How does a small protein grip a β-sheet that offers both a greasy face and an exposed edge? The face calls for nonpolar side chains of the right shape, while the edge calls for backbone hydrogen bonds. That was the problem posed by this site on a putative nickel-responsive regulator, and an 87-residue minibinder was the starting point. All the complexes described here were modeled, and the binding outcomes are predictions drawn from them, not measurements.

Target: MKSGSFGRRPGGIVKKRQTTSNSRGIVQRFGVSMEPALLRRFDALIARKGYATRSEALRDMVRAALAEEALTDERAEVVVTIVLVYDHHLRNLTARLTQHQHDALDLITATLHVHLDEHRCLEVLVARGRYGRVRRFADSLISMKGVQHGDVMVTTLG

Starting binder: MNVIDLIVFALEQMGYEVEVIIEKIPESEDEEYYLVTIKAYKEGEPPIELKFIRSKDFEEKLAKNGRVEFETLNGNKVELTLHKELN

Predicted starting complex, target first:
């Protein structure tokens, strides 16, 4: 059965710190830092889903993300909606966001800006093009330091 | 497609539950005006409320200029720009 489901999962802010594990290909350990409020919500979510440990939940989330990416044709024409939340007072961030968008202006079909409050700007970008290029563009924005929330939804035009 | 749909979609992607309330303003004689209220709720986050007045000329400006700007009644600045022709 082919599933059209994709990137509905929230990205969250995860900083990886690799820790060395002894295992010969069984498991490796690494450290994860999260804001306390996000961690509380994560713990509540995984408890509702029936996971016994954070590691079990994370492995399943990682497997799902990798499987979804592997199913996506890099050449397929797609429409992508990118949702960003950031503090517009961070001038270096806003300049970098603007520069990345200008470098990909041929992909962007619409831009929505909403000042949600003094410290949060919601930005929605609609982009269209080959998935590989659009995905790299979206990822470059979402992973930028200072982006408080980043998410992507892919819609295939068929 | 339009500003309301994009805002609702984005808030839902952030995990908010969104309610949209649209009320016609009865005292407008020359043009129909609507009060749009978008309310969004998410556990652990402050609620979001965007309230603004929408008219038919809003869509005309977007179609002609590819851009529309406005400010909600509670002070949120909103800007939508269409970068590519859809035809």
């Amino acid at each position: 059965m082919k599933s059209g489901s994709f990137g509905r999962r929230p990205g969250g802010i995860v900083k990886k710190r690799q820790t060395t594990s002894n295992s010969r290909g069984i498991v490796q350990r690494f450290g994860v830092s999260m804001e306390p409020a996000l961690l509380r919500r994560f713990d509540a979510l995984i408890a509702r889903k029936g996971y016994a440990t954070r590691s079990e939940a994370l492995r399943d989330m990682v497997r799902a993300a990798l499987a979804e990416e592997a199913l996506t044709d890099e050449r397929a024409e797609v429409v992508v909606t990118i949702v960003l939340v950031y503090d517009h007072h961070l001038r270096n961030l806003t300049a970098r966001l603007t520069q990345h968008q200008h470098d990909a202006l041929d992909l962007i079909t619409a831009t929505l800006h909403v000042h949600l409050d003094e410290h949060r700007c919601l930005e929605v970008l609609v982009a269209r093009g080959r998935y590989g290029r659009v995905r790299r563009f979206a990822d470059s924005l979402i992973s930028m330091k200072g982006v408080q929330h980043g998410d992507v939804m892919v819609t295939t035009l068929g | 497609m339009n500003v309301i749909d994009l805002i609702v979609f984005a808030l839902e992607q952030m995990g908010y539950e969104v309610e949209v309330i649209i009320e016609k303003i009865p005292e407008s004689e020359d043009e129909e005006y609507y009060l749009v209220t978008i309310k969004a709720y998410k556990e652990g986050e402050p609620p979001i409320e965007l309230k603004f007045i929408r008219s038919k000329d809003f869509e005309e400006k977007l179609a002609k200029n590819g851009r529309v700007e406005f400010e909600t009644l509670n002070g949120n600045k909103v800007e939508l720009t269409l970068h590519k022709e859809l035809n």

The binder's first helix lay across the target's sheet, near Thr81, Val83, Leu122 and Met153. Its fifth strand ran alongside the target's edge, from Thr109 to His115. Each new design was made from the running best and compared with it.

The first substitution was Q13M, in the binder's helix, where Gln13 had rested against the target's Val83. By the model's reckoning, the variant was a stronger binder, and it became the running best. Met13 kept Val83 and also reached the target's Thr81, Asp151, Val152 and Met153. A flexible, nonpolar side chain probably settled into this largely hydrophobic patch more comfortably than an amide could.

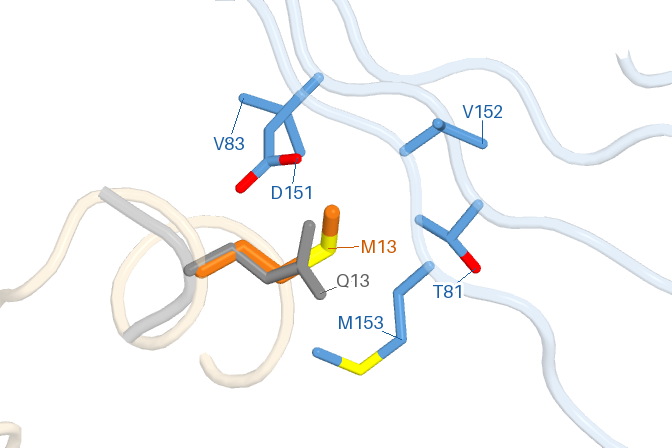
Q13M beside the target's Thr81, Val83, Asp151, Val152 and Met153, with the old side chain gray, the new one orange and target residues blue. Here and below, any dashes link polar atoms that lie close in one sampled model; a bond that most other predictions lack is treated as absent in the text.

E79T fell on the binder's fifth strand, where Glu79 made a backbone hydrogen bond to the target's His113. The change did not appreciably alter predicted affinity and was not kept. Thr79 made the same bond, as one might expect of an interaction that does not use the side chain.

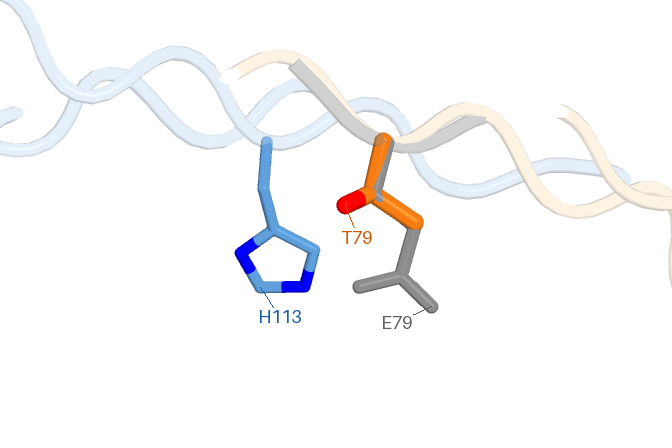
E79T beside the target's His113.

K84S shortened a binder loop residue that, in the running best, only grazed the target's Thr109. The likely effect was that binding got neither stronger nor weaker, so lysine stayed. Ser84 had no steady contact with the target, suggesting that the lysine side chain had contributed little.

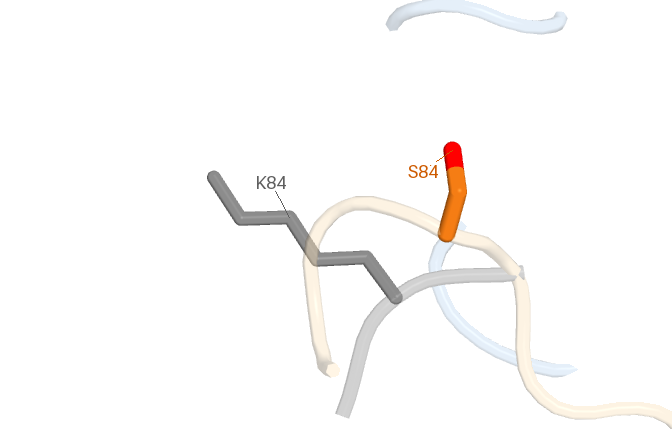
K84S, with the old binder laid onto the new pose and no target residue close enough to draw.

V3Y put an aromatic ring near the start of the binder's helix, where Val3 had brushed the target's Leu112. After this substitution, predicted affinity was lower, and it was dropped. Tyr3 found no lasting partner. The helix picked up contacts elsewhere, but the binder's His83 lost its hydrogen bond to the target's Thr111, and Leu86 lost its contact with the target's Thr109. The ring may have unsettled the fit without adding packing of its own.

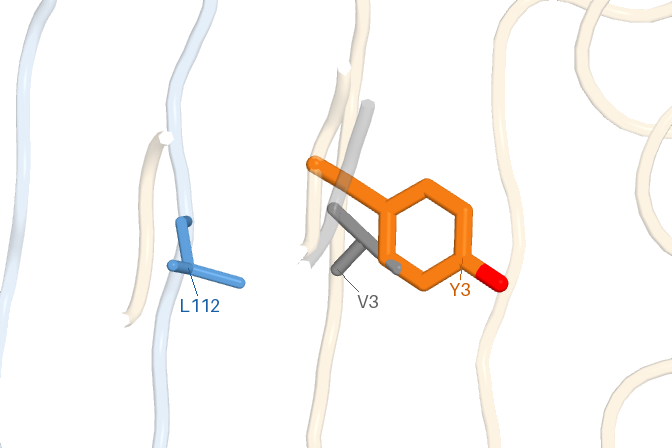
V3Y beside the target's Leu112.

M13Y replaced the binder methionine that lay against the target's Thr81, Val83, Asp151, Val152 and Met153. In the model this was a large downgrade to binding, so Met13 remained. Tyr13 formed hydrogen bonds to Asp151 and the Val152 backbone, but no longer packed against Thr81 or Val152. A rigid ring probably followed this surface less well than methionine, and new hydrogen bonds need not repay the cost of taking polar groups out of water.

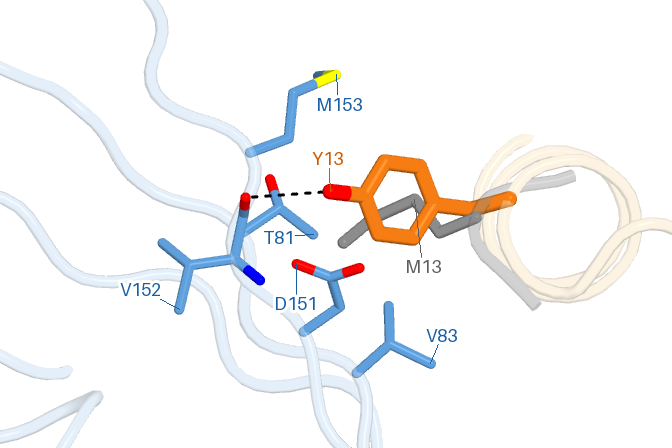
M13Y beside the target's Thr81, Val83, Asp151, Val152 and Met153.

V78Y enlarged a binder strand residue that sat against the target's Val114. Versus the running best, it was predicted to bind far worse and was set aside. The model could not place this binder with confidence, so there were no reliable new contacts to inspect. One plausible explanation is that tyrosine was too big to fit where the strands met.

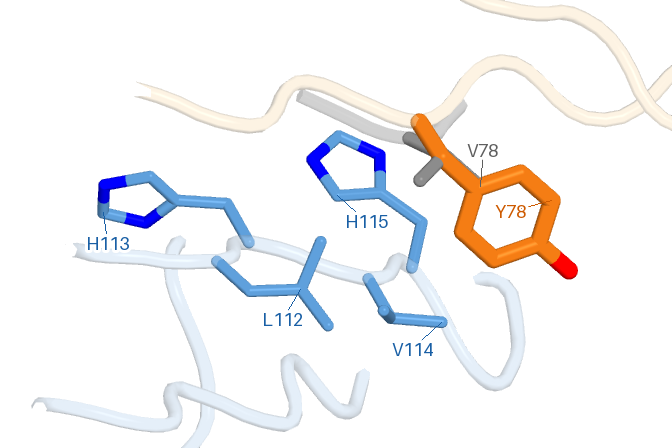
V78Y with the target's Leu112, His113, Val114 and His115.

Next came F9K+E79T+L82I+H83Y. The binder's Phe9 had packed against the target's Thr81, Met153 and Thr155, Glu79 had paired with His113, and Leu82 had skimmed Thr109 and Ala110. The binder's His83 had touched Ile108, Thr109 and Ala110, with hydrogen bonds to Thr111 and the Thr109 backbone. The model rated this variant a stronger binder, and all four substitutions were carried forward.

Tyr83 gave up the target's Ala110 and Thr111, but kept the backbone bond and reached Leu105. Lys9 lost the target's Met153, while Thr79 and Ile82 behaved like their predecessors. The larger ring meeting a leucine is an appealing explanation, but the gain could not be assigned to any one substitution.

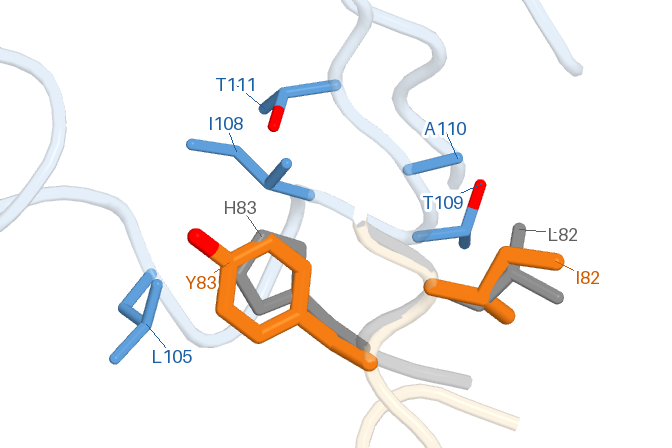
H83Y and L82I beside the target's Leu105, Ile108, Thr109, Ala110 and Thr111.

V3F+A10V+N76H+T81R changed both helix and strand. The binder's Val3 had barely reached the target's Leu112, and Ala10 had sat against Leu122 and Val124. Its Asn76 had hydrogen-bonded to the backbone of His115 and Leu116, and its Thr81 to that of Thr111. Together, the changes sharply decreased predicted affinity and were discarded.

Those hydrogen bonds survived. Phe3 now packed on the target's Leu112, Val10 added Val83, and His76 packed on Leu116. However, the binder's Lys9 and Met14 lost the target's Thr81 and Val85, respectively. Extra bulk beneath the helix may have pried it up, though no single culprit was isolated.

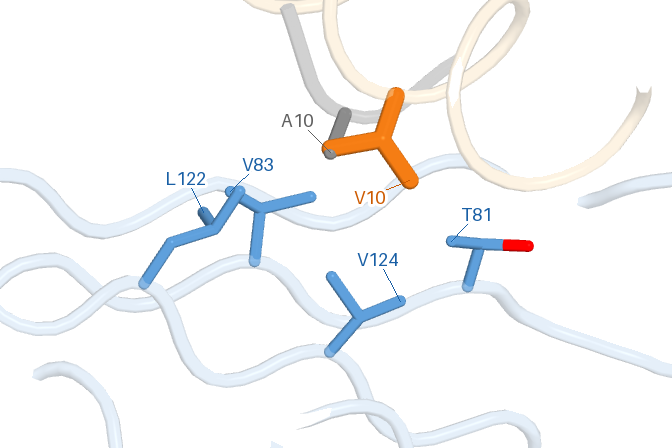
A10V beside the target's Thr81, Val83, Leu122 and Val124.

T79N returned to the binder residue whose backbone paired with the target's His113. Binding was expected to get neither stronger nor weaker, and threonine stayed. Asn79 preserved the bond, just as glutamate and threonine had, again suggesting that the backbone did the work here.

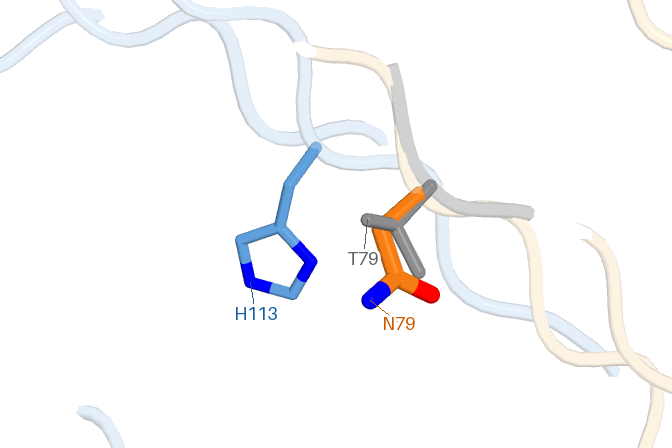
T79N beside the target's His113.

K77T altered a binder strand residue that both packed against the target's His115 and hydrogen-bonded to its backbone. Afterward, computed affinity was about the same, and the running best stood. Thr77 kept the bond but lost the packing, which was apparently worth little.

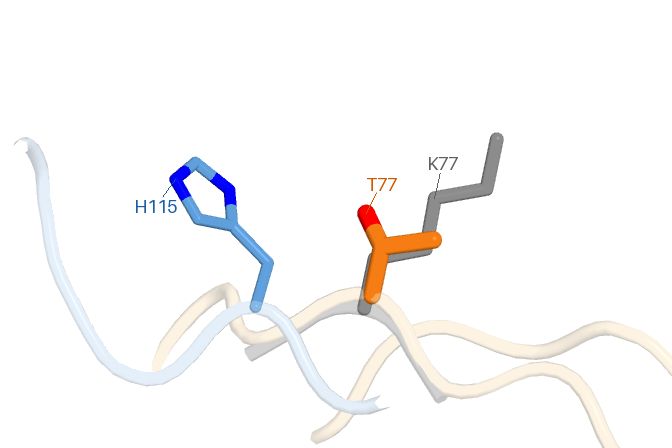
K77T beside the target's His115.

A10Y placed a large ring where the binder's Ala10 faced the target's Leu122 and Val124. It amounted to a major downgrade to predicted binding and was not kept. The binder shifted position, leaving Tyr10 against the target's Ala110 and Val126, while Lys9 came off the target's Thr81 and Met13 off Val83. There seemed to be no room for the ring with the helix in its original place.

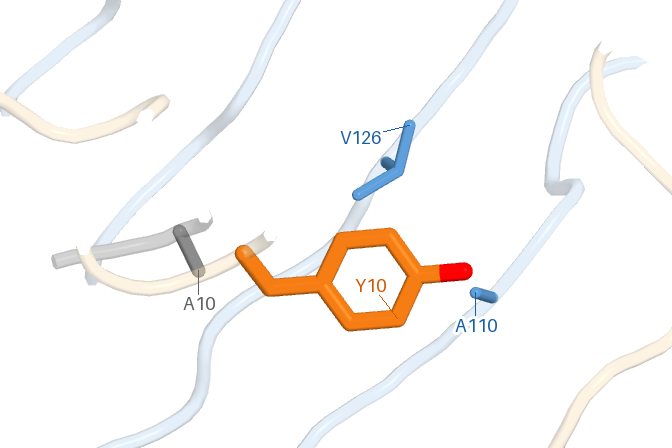
A10Y with the target's Ala110 and Val126, the old binder laid onto the new pose.

K9L removed a charge from the binder's helix, where Lys9 lay along the target's Thr81 and Thr155. Versus the running best, it was predicted to bind about equally well, so lysine was retained. Leu9 kept Thr81 and exchanged Thr155 for Met153. Lysine's long hydrocarbon stem may already have provided comparable packing.

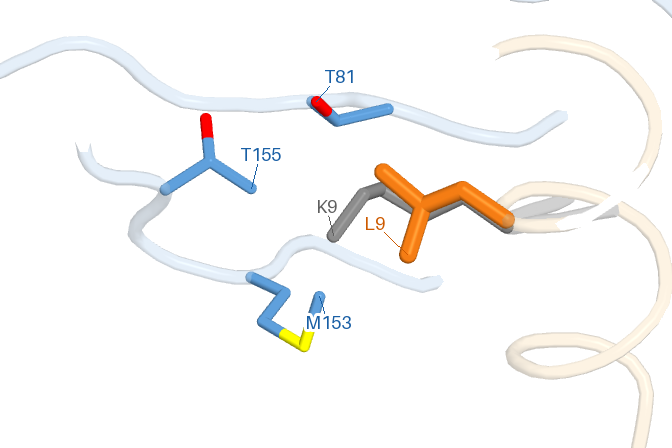
K9L beside the target's Thr81, Met153 and Thr155.

In I7M+K9E+M13K+K77Y, the binder's Ile7 had only grazed the target's Leu112, and Lys9 had touched Thr81 and Thr155. Met13 had covered the patch around the target's Val83 and Met153, and Lys77 had paired with His115. By the model's reckoning, this variant was a weaker binder, and it went no further.

Glu9 hydrogen-bonded to the target's Thr81, Met7 made only glancing contacts, and Tyr77 kept the hold on His115. Lys13 formed a salt bridge with the target's Asp151 but lost Thr81 and Val152, as tyrosine had. Trading nonpolar packing for charge may have been costly, although the substitutions' effects could not be separated.

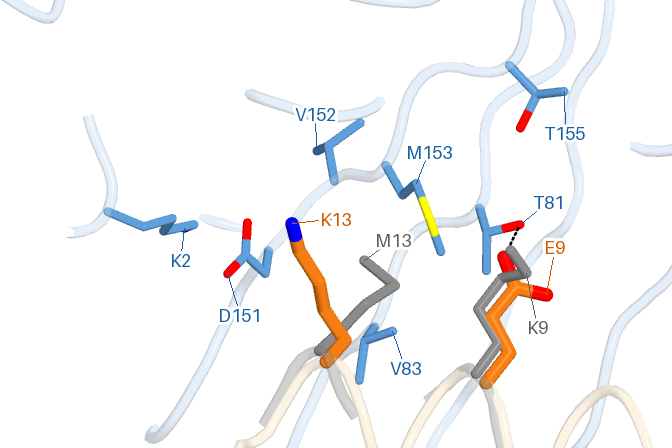
M13K and K9E with the target's Lys2, Thr81, Val83, Asp151, Val152, Met153 and Thr155.

A10G removed the binder methyl group that rested on the target's Leu122 and Val124. The change increased predicted affinity, and this design became the running best. Gly10 itself hardly touched the target, but the binder's Ile7 now packed on Leu112 as Leu6 let go of it, Leu11 reached Leu122, and Met13 gained a backbone hydrogen bond with His149. Glycine usually costs a helix some stability, but here it probably let the helix sit closer. That would also fit the poor showing of tyrosine and of the design containing valine at this position.

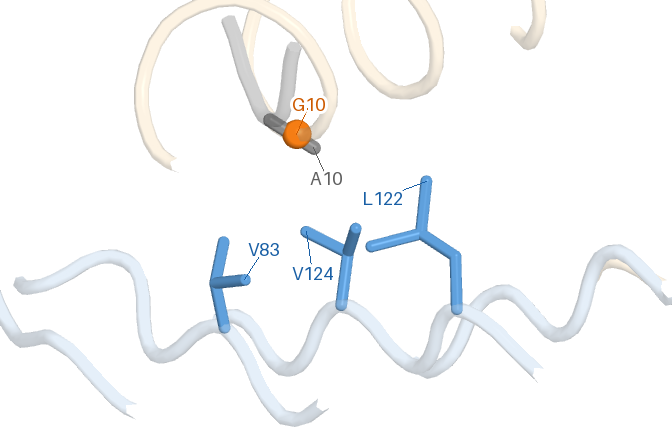
A10G beside the target's Val83, Leu122 and Val124.

I7L+L11F+N76Q+T79E changed binder residues that packed on the target's Leu112 and Leu122, through Ile7 and Leu11, or hydrogen-bonded along its edge, through Asn76 and Thr79. The likely net effect was that binding got neither stronger nor weaker, and the set was not adopted. Leu7 and Glu79 kept the existing contacts, and Phe11 added the target's Leu116. Gln76 packed against the target's His115 and Leu116 but lost the hydrogen bonds to their backbone. Gains and losses may have canceled, or each may have been small.

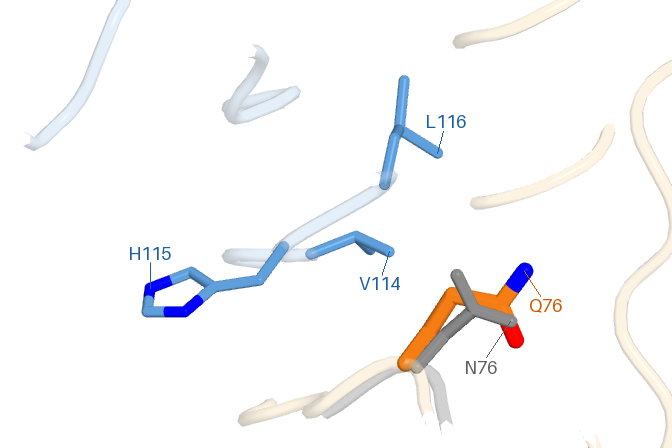
N76Q beside the target's Val114, His115 and Leu116.

The best design overall therefore carried F9K+A10G+Q13M+E79T+L82I+H83Y. It was predicted to bind far better than the starting binder, with a confidently modeled interface.

Final binder: MNVIDLIVKGLEMMGYEVEVIIEKIPESEDEEYYLVTIKAYKEGEPPIELKFIRSKDFEEKLAKNGRVEFETLNGNKVTLTIYKELN

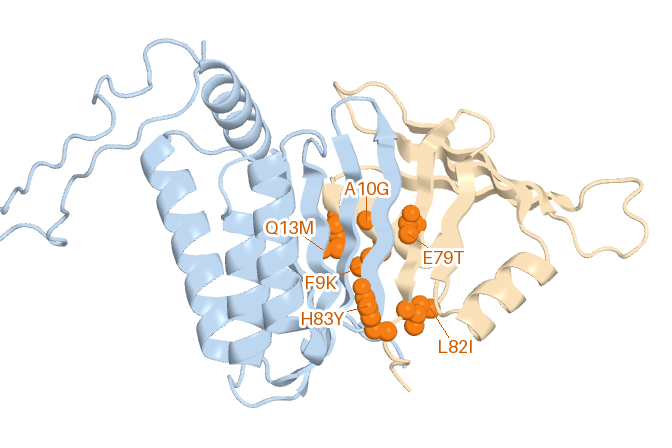
The whole final complex, with the target pale blue, the binder pale orange and side chains that differ from the start as orange spheres.

For this target, the predictions favored a close-lying helix beside a well-paired strand. In the binder's helix, that meant glycine at position 10 and a flexible, nonpolar methionine at 13 to cover the target's Thr81, Val83 and Asp151 to Met153. Ile7, Leu11 and Met14 supplied further hydrophobic packing, while position 9 accepted lysine or leucine.

Along the target's edge, the models favored backbone hydrogen bonds from binder positions 77, 79, 81 and 83, with latitude in the side chains tried at 77 and 79. The binder's Val78 and Leu80 provided nonpolar contact with the target's Val114 and Leu112. Tyr83 reached the target's Leu105, though it was only tested alongside other substitutions. The predictions argued against tyrosine at binder positions 3, 10, 13 and 78, and against giving up close packing at 13 for a hydrogen bond or, less certainly, a salt bridge.